# Nanobody mutations against D-ribose pyranase

The target is bacterial D-ribose pyranase.

Target sequence: MKKAALINSHISGVIAEMGHTERLTIVDAGFPVGDQVKRIDLALKKDVPRFMETLEAVLTELQVEEVTIANETKESNPVFYEEILSCLKKHNPKIHIREVIHENLKLEAAKSKAIVRTGEYTPFANVILKSGVVF

Starting nanobody, numbered sequentially rather than by an antibody scheme: QVQLVESGGGLVQAGGSLRLSCAASGSSASSVSMGWYRQAPGKQRDFLAVILRSGSTSYADSVKGRFTISRDNAKNTAYLQMNSLKVEDTAVYYCAAWLSRYSQPDYWGQGTQVTVSS

Here is the predicted structure of the unmutated complex.
């Protein structure tokens, strides 16, 4: 059996293929995932899986140098926003934080290697994770 | 159950400073994240700042660098230090508290008026 915390084969496979500056996006249940990007759909039902547990599992394997998050996440859910950033900073204290309007986040997410869809019903629960290097 | 009581509002000249306080009381007062919003007449209630129990903070872009949120966990009290006040900062200021990360504020104070004169 896989010994690491992240056991999802589709996510682990994408991370293993990712190079410097390539992106993996994690989104809420309502986020539009277009036909031109790889969809990793984890959503089972309302709030299953939660966004934060998915993010935490991904961060056990992906080195992240930059996060893109919507301005609307801070405005609508400021505690949730700050907990996302605290989680990311725990893994990389030097992480670069980019904030954009949600409409631009949707456009940028389409350029990711994959979009991981969670069951999260909290609005604006979306991040674009840009891969760093481990060397 | 949490009750929030704001204090420290008033009239101040542009360029001046004010410090708002929000005292939380009740059975869950030690468990909440706390924050500040404001509402100008005819406008929506705008987010300003949040502070988690851990001390982590975030700010709206409009007040970053001028406003500082802090908390005293022993007193269950949050503070908003407002510097370099502008006429545009005139509003009713509301304290807010959250029980969880997944919700809108669960509790609101009654609000305190801040008026910035030129």
């Amino acid at each position: 059996m896989k010994k690491a915390a992240l056991i999802n084969s589709h996510i682990s496979g994408v991370i293993a293929e990712m190079g410097h500056t390539e992106r993996l996006t994690i989104v809420d249940a309502g986020f539009p995932v277009g036909d031109q990007v790889k969809r990793i759909d984890l959503a089972l039902k309302k709030d299953v899986p939660r966004f934060m547990e998915t993010l935490e599992a991904v961060l056990t394997e992906l080195q992240v140098e930059e996060v893109t998050i919507a301005n609307e996440t801070k405005e609508s859910n400021p505690v949730f926003y700050e907990e996302i950033l605290s989680c990311l900073k725990k893994h990389n204290p030097k992480i670069h934080i980019r904030e954009v309007i949600h409409e631009n986040l949707k456009l940028e997410a389409a350029k990711s290697k994959a979009i991981v869809r969670t069951g999260e019903y909290t609005p604006f629960a979306n991040v674009i994770l840009k891969s760093g290097v481990v060397f | 159950q949490v009750q929030l009581v704001e204090s420290g509002g008033g009239l101040v000249q542009a360029g001046g400073s004010l410090r708002l306080s929000c005292a939380a009381s009740g059975s869950s007062a030690s468990s909440v994240s706390m924050g500040w919003y404001r509402q100008a007449p005819g406008k929506q209630r705008d987010f300003l700042a949040v502070i988690l129990r851990s001390g982590s903070t975030s700010y709206a872009d409009s007040v970053k660098g001028r406003f500082t949120i802090s908390r005293d966990n022993a007193k269950n009290t949050a503070y908003l230090q407002m510097n370099s006040l502008k006429v545009e900062d005139t509003a009713v200021y509301y304290c807010a508290a959250w029980l969880s990360r997944y919700s809108q504020p669960d509790y609101w104070g009654q609000g305190t008026q801040v008026t910035v004169s030129s």

All structures and binding effects described here are computed, and none has been measured.

## V50I, S58Y, R101N and Y102T

This mutant scores far below the starting parent sequence, which is kept. The model cannot place it reliably on the target. In the parent's CDR2, Val50 rests on target Pro78 and Ser58 hydrogen-bonds to target Glu82. In CDR3, Arg101 forms a salt bridge with target Glu83, and Tyr102 lies against target Arg50, Phe80 and Glu120. With all four changed, the cause cannot be singled out.

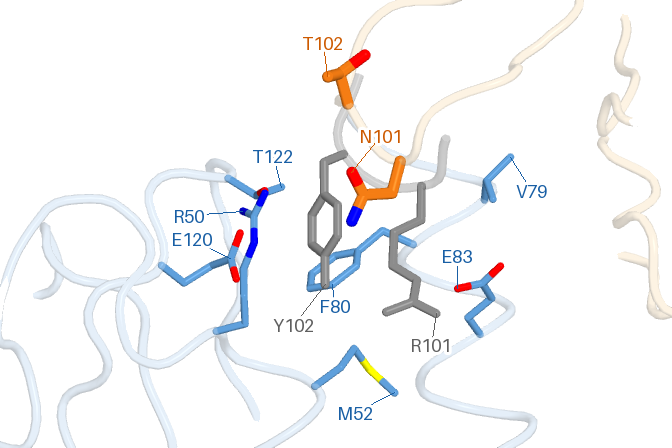
R101N and Y102T laid onto the parent's pose near target Arg50, Phe80 and Glu83, with old side chains gray, new ones orange and target residues blue. Here and below, any dashes link polar atoms that lie close in one sampled model; the text goes by what most predictions agree on, which may be fewer bonds.

## T57A and R101V

By the model, this mutant is more likely to bind, and it becomes the parent sequence. Binder position 57 only grazes target Glu82, before and after. Val101 gives up arginine's salt bridge and its contact with target Met52, but still touches target Phe80 and Glu83. Neighboring Tyr102 now reaches Met52 and hydrogen-bonds to its backbone, suggesting that the shorter side chain makes room for the tyrosine.

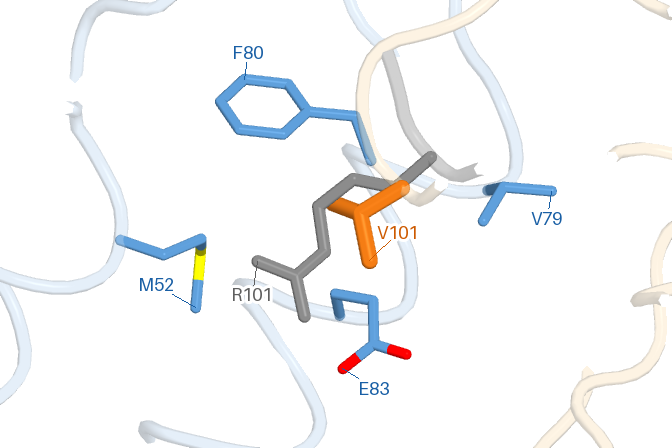
R101V beside target Met52, Val79, Phe80 and Glu83.

## L52N and S58H

The pair scores far below the parent sequence and is dropped. In CDR2, Leu52 lies across target Val79, Glu82 and Glu83, whereas polar Asn52 hardly engages the helix. His58 reaches target Lys74 but lacks serine's hydrogen bond to Glu82. Binder Tyr59 and Asp61 also lose their backbone hydrogen bond and salt bridge to Lys74, so the disturbance appears to spread along the strand.

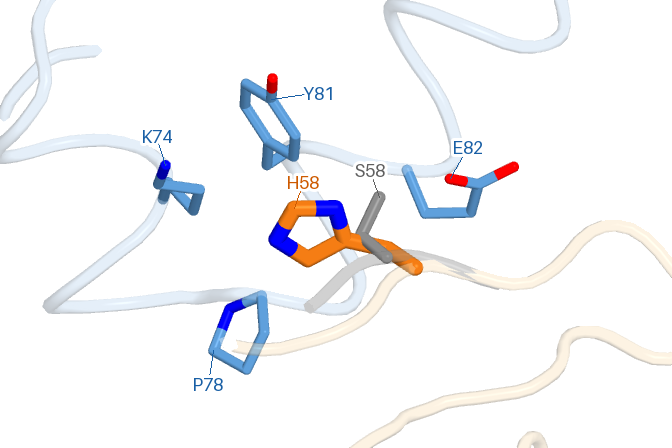
S58H among target Lys74, Pro78, Tyr81 and Glu82.

## S58Y and S100V

The model rates this mutant far less likely to bind, and the parent sequence stays. No dependable binding position emerges. Binder Ser100 only brushes target Val79, while Ser58 sits close against target Tyr81 and Glu82. A tyrosine ring may be too large for that space, although S100V could also disturb CDR3.

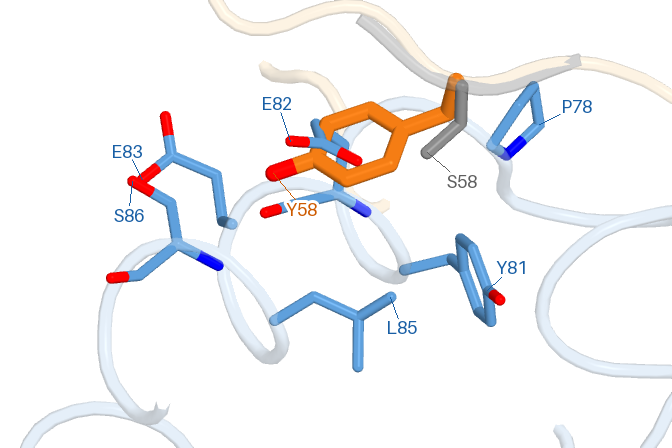
S58Y laid onto the parent's pose near target Tyr81 and Glu82.

## S33A and S58T

Together these mutations score above the parent sequence, and both are carried forward. Ala33 in CDR1 touches target Val79 as serine did, now with a nonpolar side chain to match. Thr58 keeps the hydrogen bond to target Glu82 and the contact with Tyr81, adding a methyl group that may improve the fit. Elsewhere, the backbones of binder Val101 and Ser103 gain hydrogen bonds to target Asn77, although binder Leu52 loses touch with Val79 and Glu83.

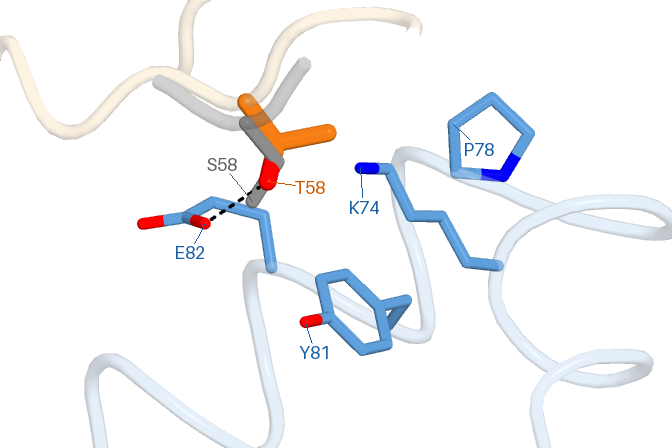
S58T beside target Tyr81 and Glu82.

## S54Y, A57G, Y59F and V101Y

This combination falls far below the parent sequence and is set aside. Binder Tyr54 loses serine's faint contact with target Ser86, Gly57 gains a backbone hydrogen bond to target Glu82, and Phe59 retains the backbone bond to target Lys74. Tyr101 spreads onto target Met52 and Phe80, but binder positions 101 and 103 both lose their bonds to target Asn77. The ring may buy its extra contact by displacing CDR3.

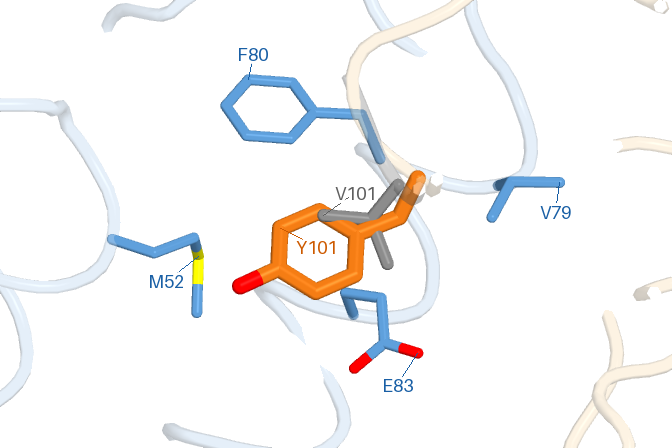
V101Y against target Met52, Val79, Phe80 and Glu83.

## A33T and T58N

Binding is far less likely for this mutant, by the model, so the parent sequence remains. Binder Thr33 still touches target Val79. Asn58 hydrogen-bonds to target Glu82 and the Pro78 backbone, but gives up threonine's contact with Tyr81. The salt bridge from binder Asp61 to Lys74 and the bond from Ser103 to Asn77 also disappear. An extra hydrogen bond seems a poor exchange for these losses.

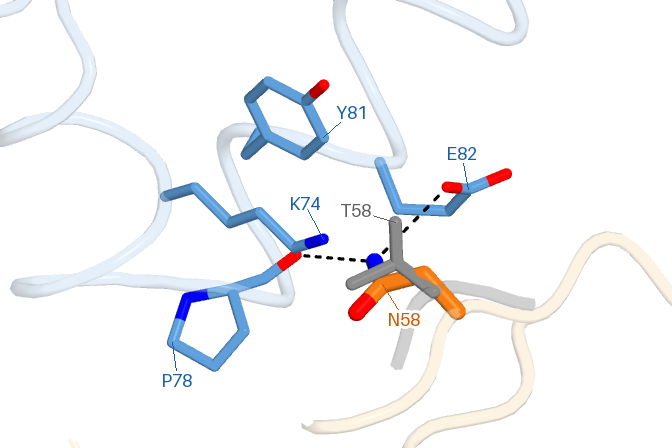
T58N near target Pro78, Tyr81 and Glu82.

## S56K and V101F

The mutant scores far below the parent sequence and goes no further. Binder Lys56 touches target Glu82, as serine did, but brings a positive charge close to target Lys89, and binder Tyr59 loses its bond to Lys74. Phe101, like tyrosine earlier, reaches target Met52 and Phe80 while losing its backbone bond to Asn77. Charge repulsion, ring bulk or both may be responsible.

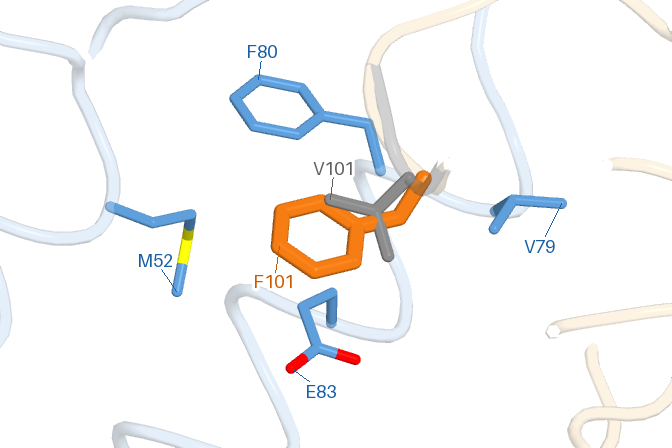
V101F against target Met52, Val79, Phe80 and Glu83.

## L52W, S56R, A57R and Y59W

These mutations leave the nanobody far less likely to bind, by the model, and none is kept. Its placement on the target becomes uncertain. Binder Leu52, Ser56 and Ala57 all border target Glu82, and Tyr59 bonds to target Lys74. Arginines might seem suited to a glutamate, but four larger side chains probably crowd CDR2.

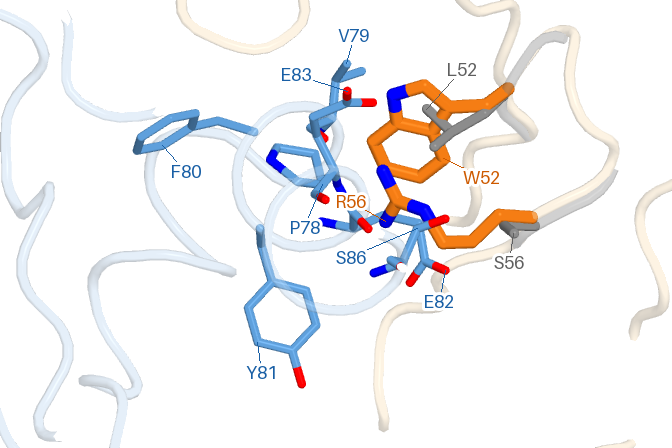
L52W and S56R laid onto the parent's pose near target Val79, Glu82 and Glu83.

## S54K and V101N

The parent sequence is retained, as this pair scores far below it. Binder Lys54 turns a marginal contact into a salt bridge with target Glu83 and a hydrogen bond to Ser86. Asn101 also bonds to Glu83, but loses valine's backbone bond to Asn77. Binder Tyr59 and Tyr102 lose their hydrogen bonds to target Lys74 and Met52. The new polar pairs, which must compete with water, apparently do not repay those losses.

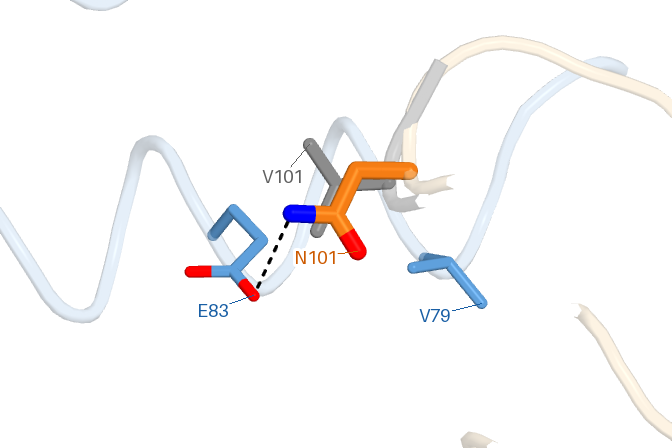
V101N beside target Val79 and Glu83.

## S31I, S54T, A57S and T58S

This mutant scores below the parent sequence, which carries on unchanged. Binder position 31 in CDR1 stays clear of the target, and positions 54 and 57 remain marginal. Ser58 keeps the hydrogen bond to target Glu82 but loses contact with Tyr81, while binder Ser103 releases target Asn77. The result is consistent with a useful role for threonine's methyl group.

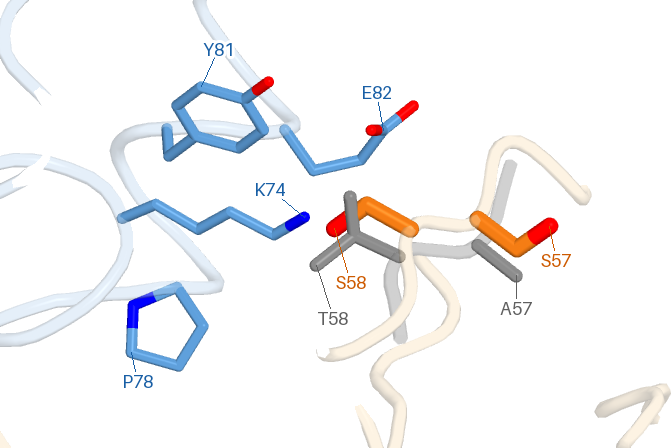
T58S and A57S near target Tyr81 and Glu82.

## L52Y, S54R, T58H and Y59R

By the model, this set is far less likely to bind, and it is discarded. No trustworthy complex is predicted. The mutations enlarge binder positions 52 and 54, next to target Glu82 and Ser86, and remove the Thr58 hydroxyl that bonds to Glu82. They also put a positive charge at position 59, near target Lys74. Crowding and repulsion are both plausible.

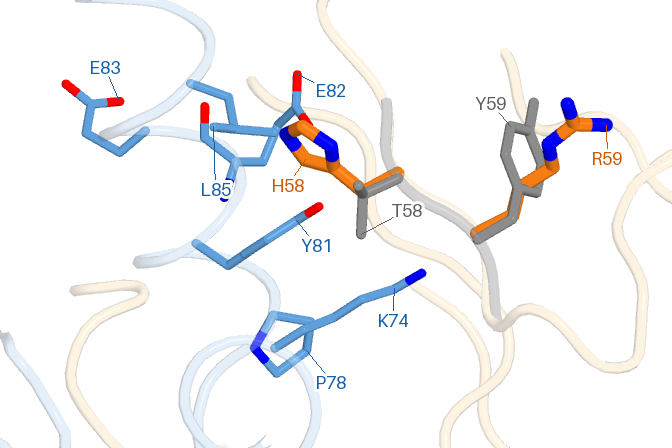
T58H and Y59R laid onto the parent's pose near target Lys74, Tyr81 and Glu82.

## S28I, S31I, S56G and P105A

This mutant scores above the parent sequence and replaces it. Binder positions 28 and 31 in CDR1 and 105 in CDR3 make no lasting target contact, before or after. Gly56 only skims target Glu82, which serine pressed against, but the backbone of neighboring Ala57 now hydrogen-bonds to that glutamate. Binder Thr58 gains contact with target Lys74, and Tyr102 trades a backbone bond to Asn77 for one to Thr122. Glycine may let CDR2 settle closer, though the other mutations could act through loop shape.

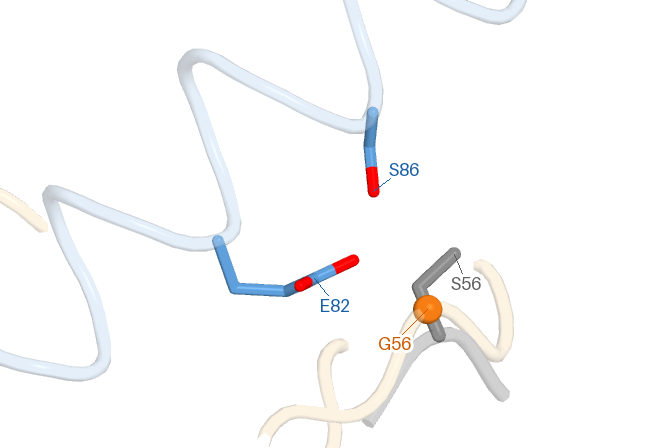
S56G near target Glu82 and Ser86.

## V50Y, T58L, W98Y and Y102W

The four mutations score far below the parent sequence and are not adopted. The model finds no convincing way to seat the mutant. In the parent, binder Val50 and Trp98 meet target Val79, Thr58 bonds to Glu82, and Tyr102 bonds to the Met52 backbone. Leucine cannot make threonine's hydrogen bond, and the larger rings at positions 50 and 102 may not fit.

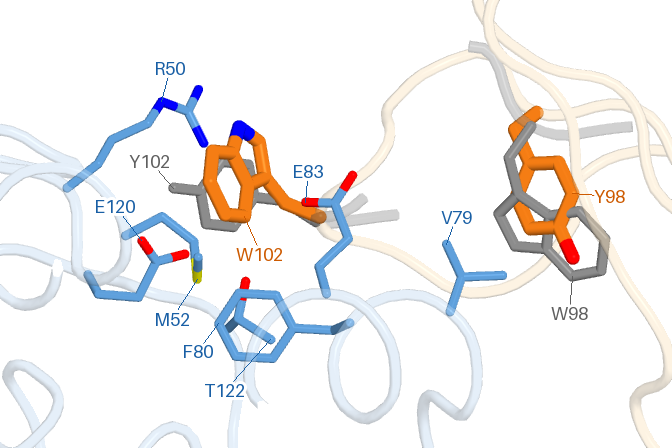
Y102W and W98Y near target Arg50, Met52, Val79 and Phe80.

## V50S and T58S

The model finds this mutant less likely to bind, leaving the parent sequence in place. Binder Val50 covers the nonpolar side chains of target Pro78 and Val79, which the smaller, polar Ser50 scarcely reaches. Ser58 still touches target Glu82 but loses the hydrogen bond, along with contacts to Lys74 and Tyr81. Both mutations remove carbon from the interface and probably loosen the fit.

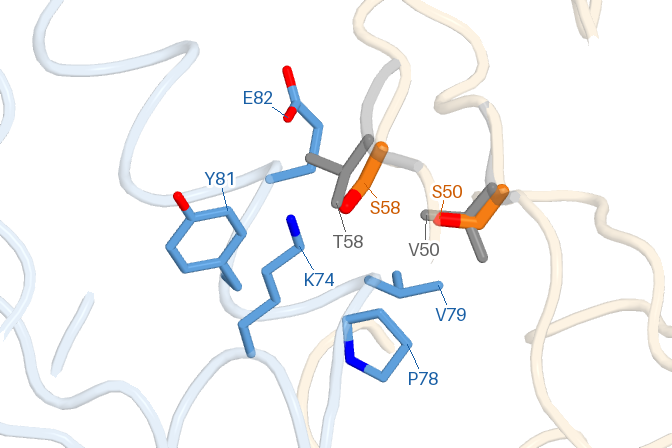
T58S and V50S facing target Pro78, Val79, Tyr81 and Glu82.

## A57H and Y102L

Scoring far below the parent sequence, this pair is left behind. Binder His57 preserves the backbone bond to target Glu82. Leu102 still touches target Arg50 and Phe80, but loses tyrosine's contacts with Met52 and Glu120 and has no hydroxyl to offer the Met52 backbone. Binder Val101 and Ser103 lose their bonds to Asn77, and Tyr59 its bond to Lys74. Tyrosine may help anchor the whole CDR3 loop.

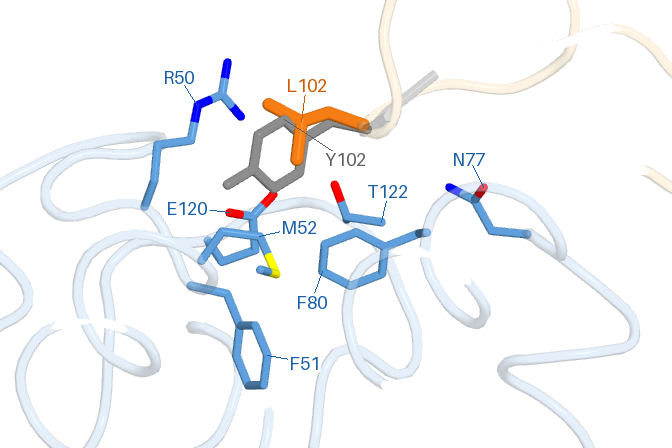
Y102L among target Arg50, Met52, Phe80 and Glu120.

## V50P and V101P

With these prolines, predicted binding is far less likely, and the parent sequence stands. Binder Pro50 retains valine's contacts with target Pro78 and Val79, though proline may distort its strand. Pro101 touches only target Glu83, losing the Val79 contact and the backbone bond to Asn77. Proline restricts the backbone and lacks an amide hydrogen, either of which could explain the lost bond.

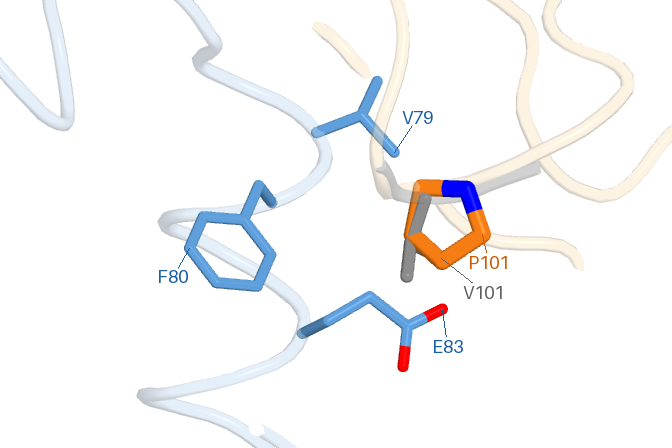
V101P near target Val79, Phe80 and Glu83.

## L52E, T58V, Y59H and S103T

This mutant scores far below the parent sequence and is not taken up. Binder Glu52 places a negative charge beside target Glu82 and Glu83. Val58 has threonine's shape and keeps its packing, but cannot hydrogen-bond to Glu82. His59 loses the backbone bond to target Lys74, and Thr103 loses the one to Asn77. Repulsion and missing hydrogen bonds probably act together.

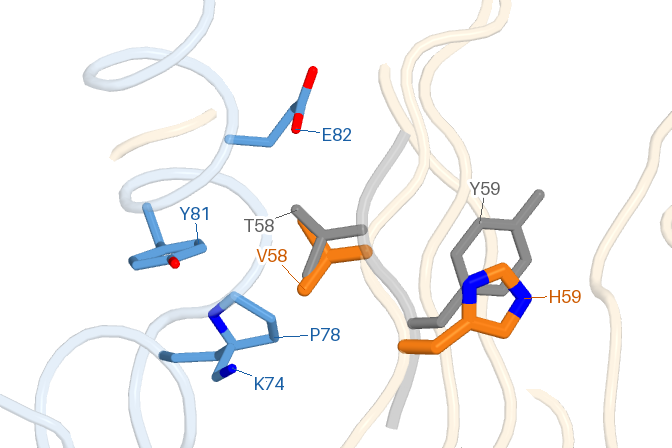
T58V and Y59H near target Lys74, Tyr81 and Glu82.

## What the predictions favor

The best design carries S28I, S31I, S33A, S56G, T57A, S58T, R101V and P105A. It scores far above the starting nanobody, and its interface is predicted with confidence.

Final sequence: QVQLVESGGGLVQAGGSLRLSCAASGSIASIVAMGWYRQAPGKQRDFLAVILRSGGATYADSVKGRFTISRDNAKNTAYLQMNSLKVEDTAVYYCAAWLSVYSQADYWGQGTQVTVSS

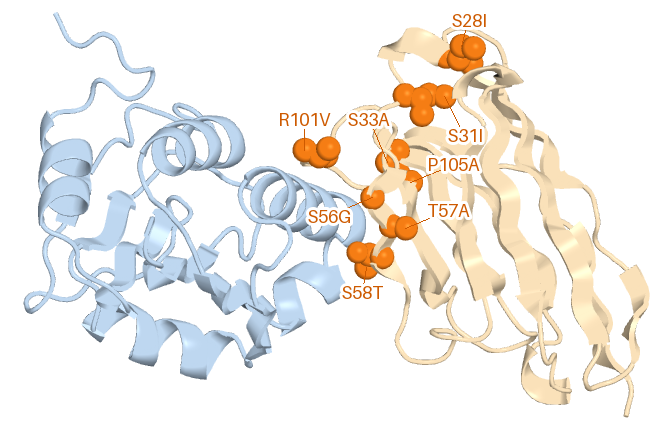
The final complex, with the target pale blue, the binder pale orange and side chains that differ from the start shown as orange spheres.

Every mutant combines several mutations, so preferences at single positions are inferences. The predictions favor nonpolar cover for target Pro78 and Val79, supplied by binder Ala33, Phe47, Val50 and Trp98. In CDR2, they favor leucine at 52, small residues at 56 and 57, and threonine at 58, which both hydrogen-bonds to target Glu82 and fits against Tyr81 and Lys74. Lys74 is also held by the backbone of binder Tyr59 and a salt bridge from Asp61.

In CDR3, compact valine suits position 101, and tyrosine at 102 offers a ring for target Arg50, Met52, Phe80 and Glu120 and a hydroxyl for the Met52 backbone. The backbones of binder Val101 and Ser103 bond to target Asn77, and Gln104 bonds to the Ser76 backbone.

The predictions disfavor bulk at binder position 58, aromatic rings, asparagine or proline at 101, and like charges near target Glu82, Glu83 or Lys89. They also disfavor adding contacts at the expense of the existing bonds to target Lys74 and Asn77.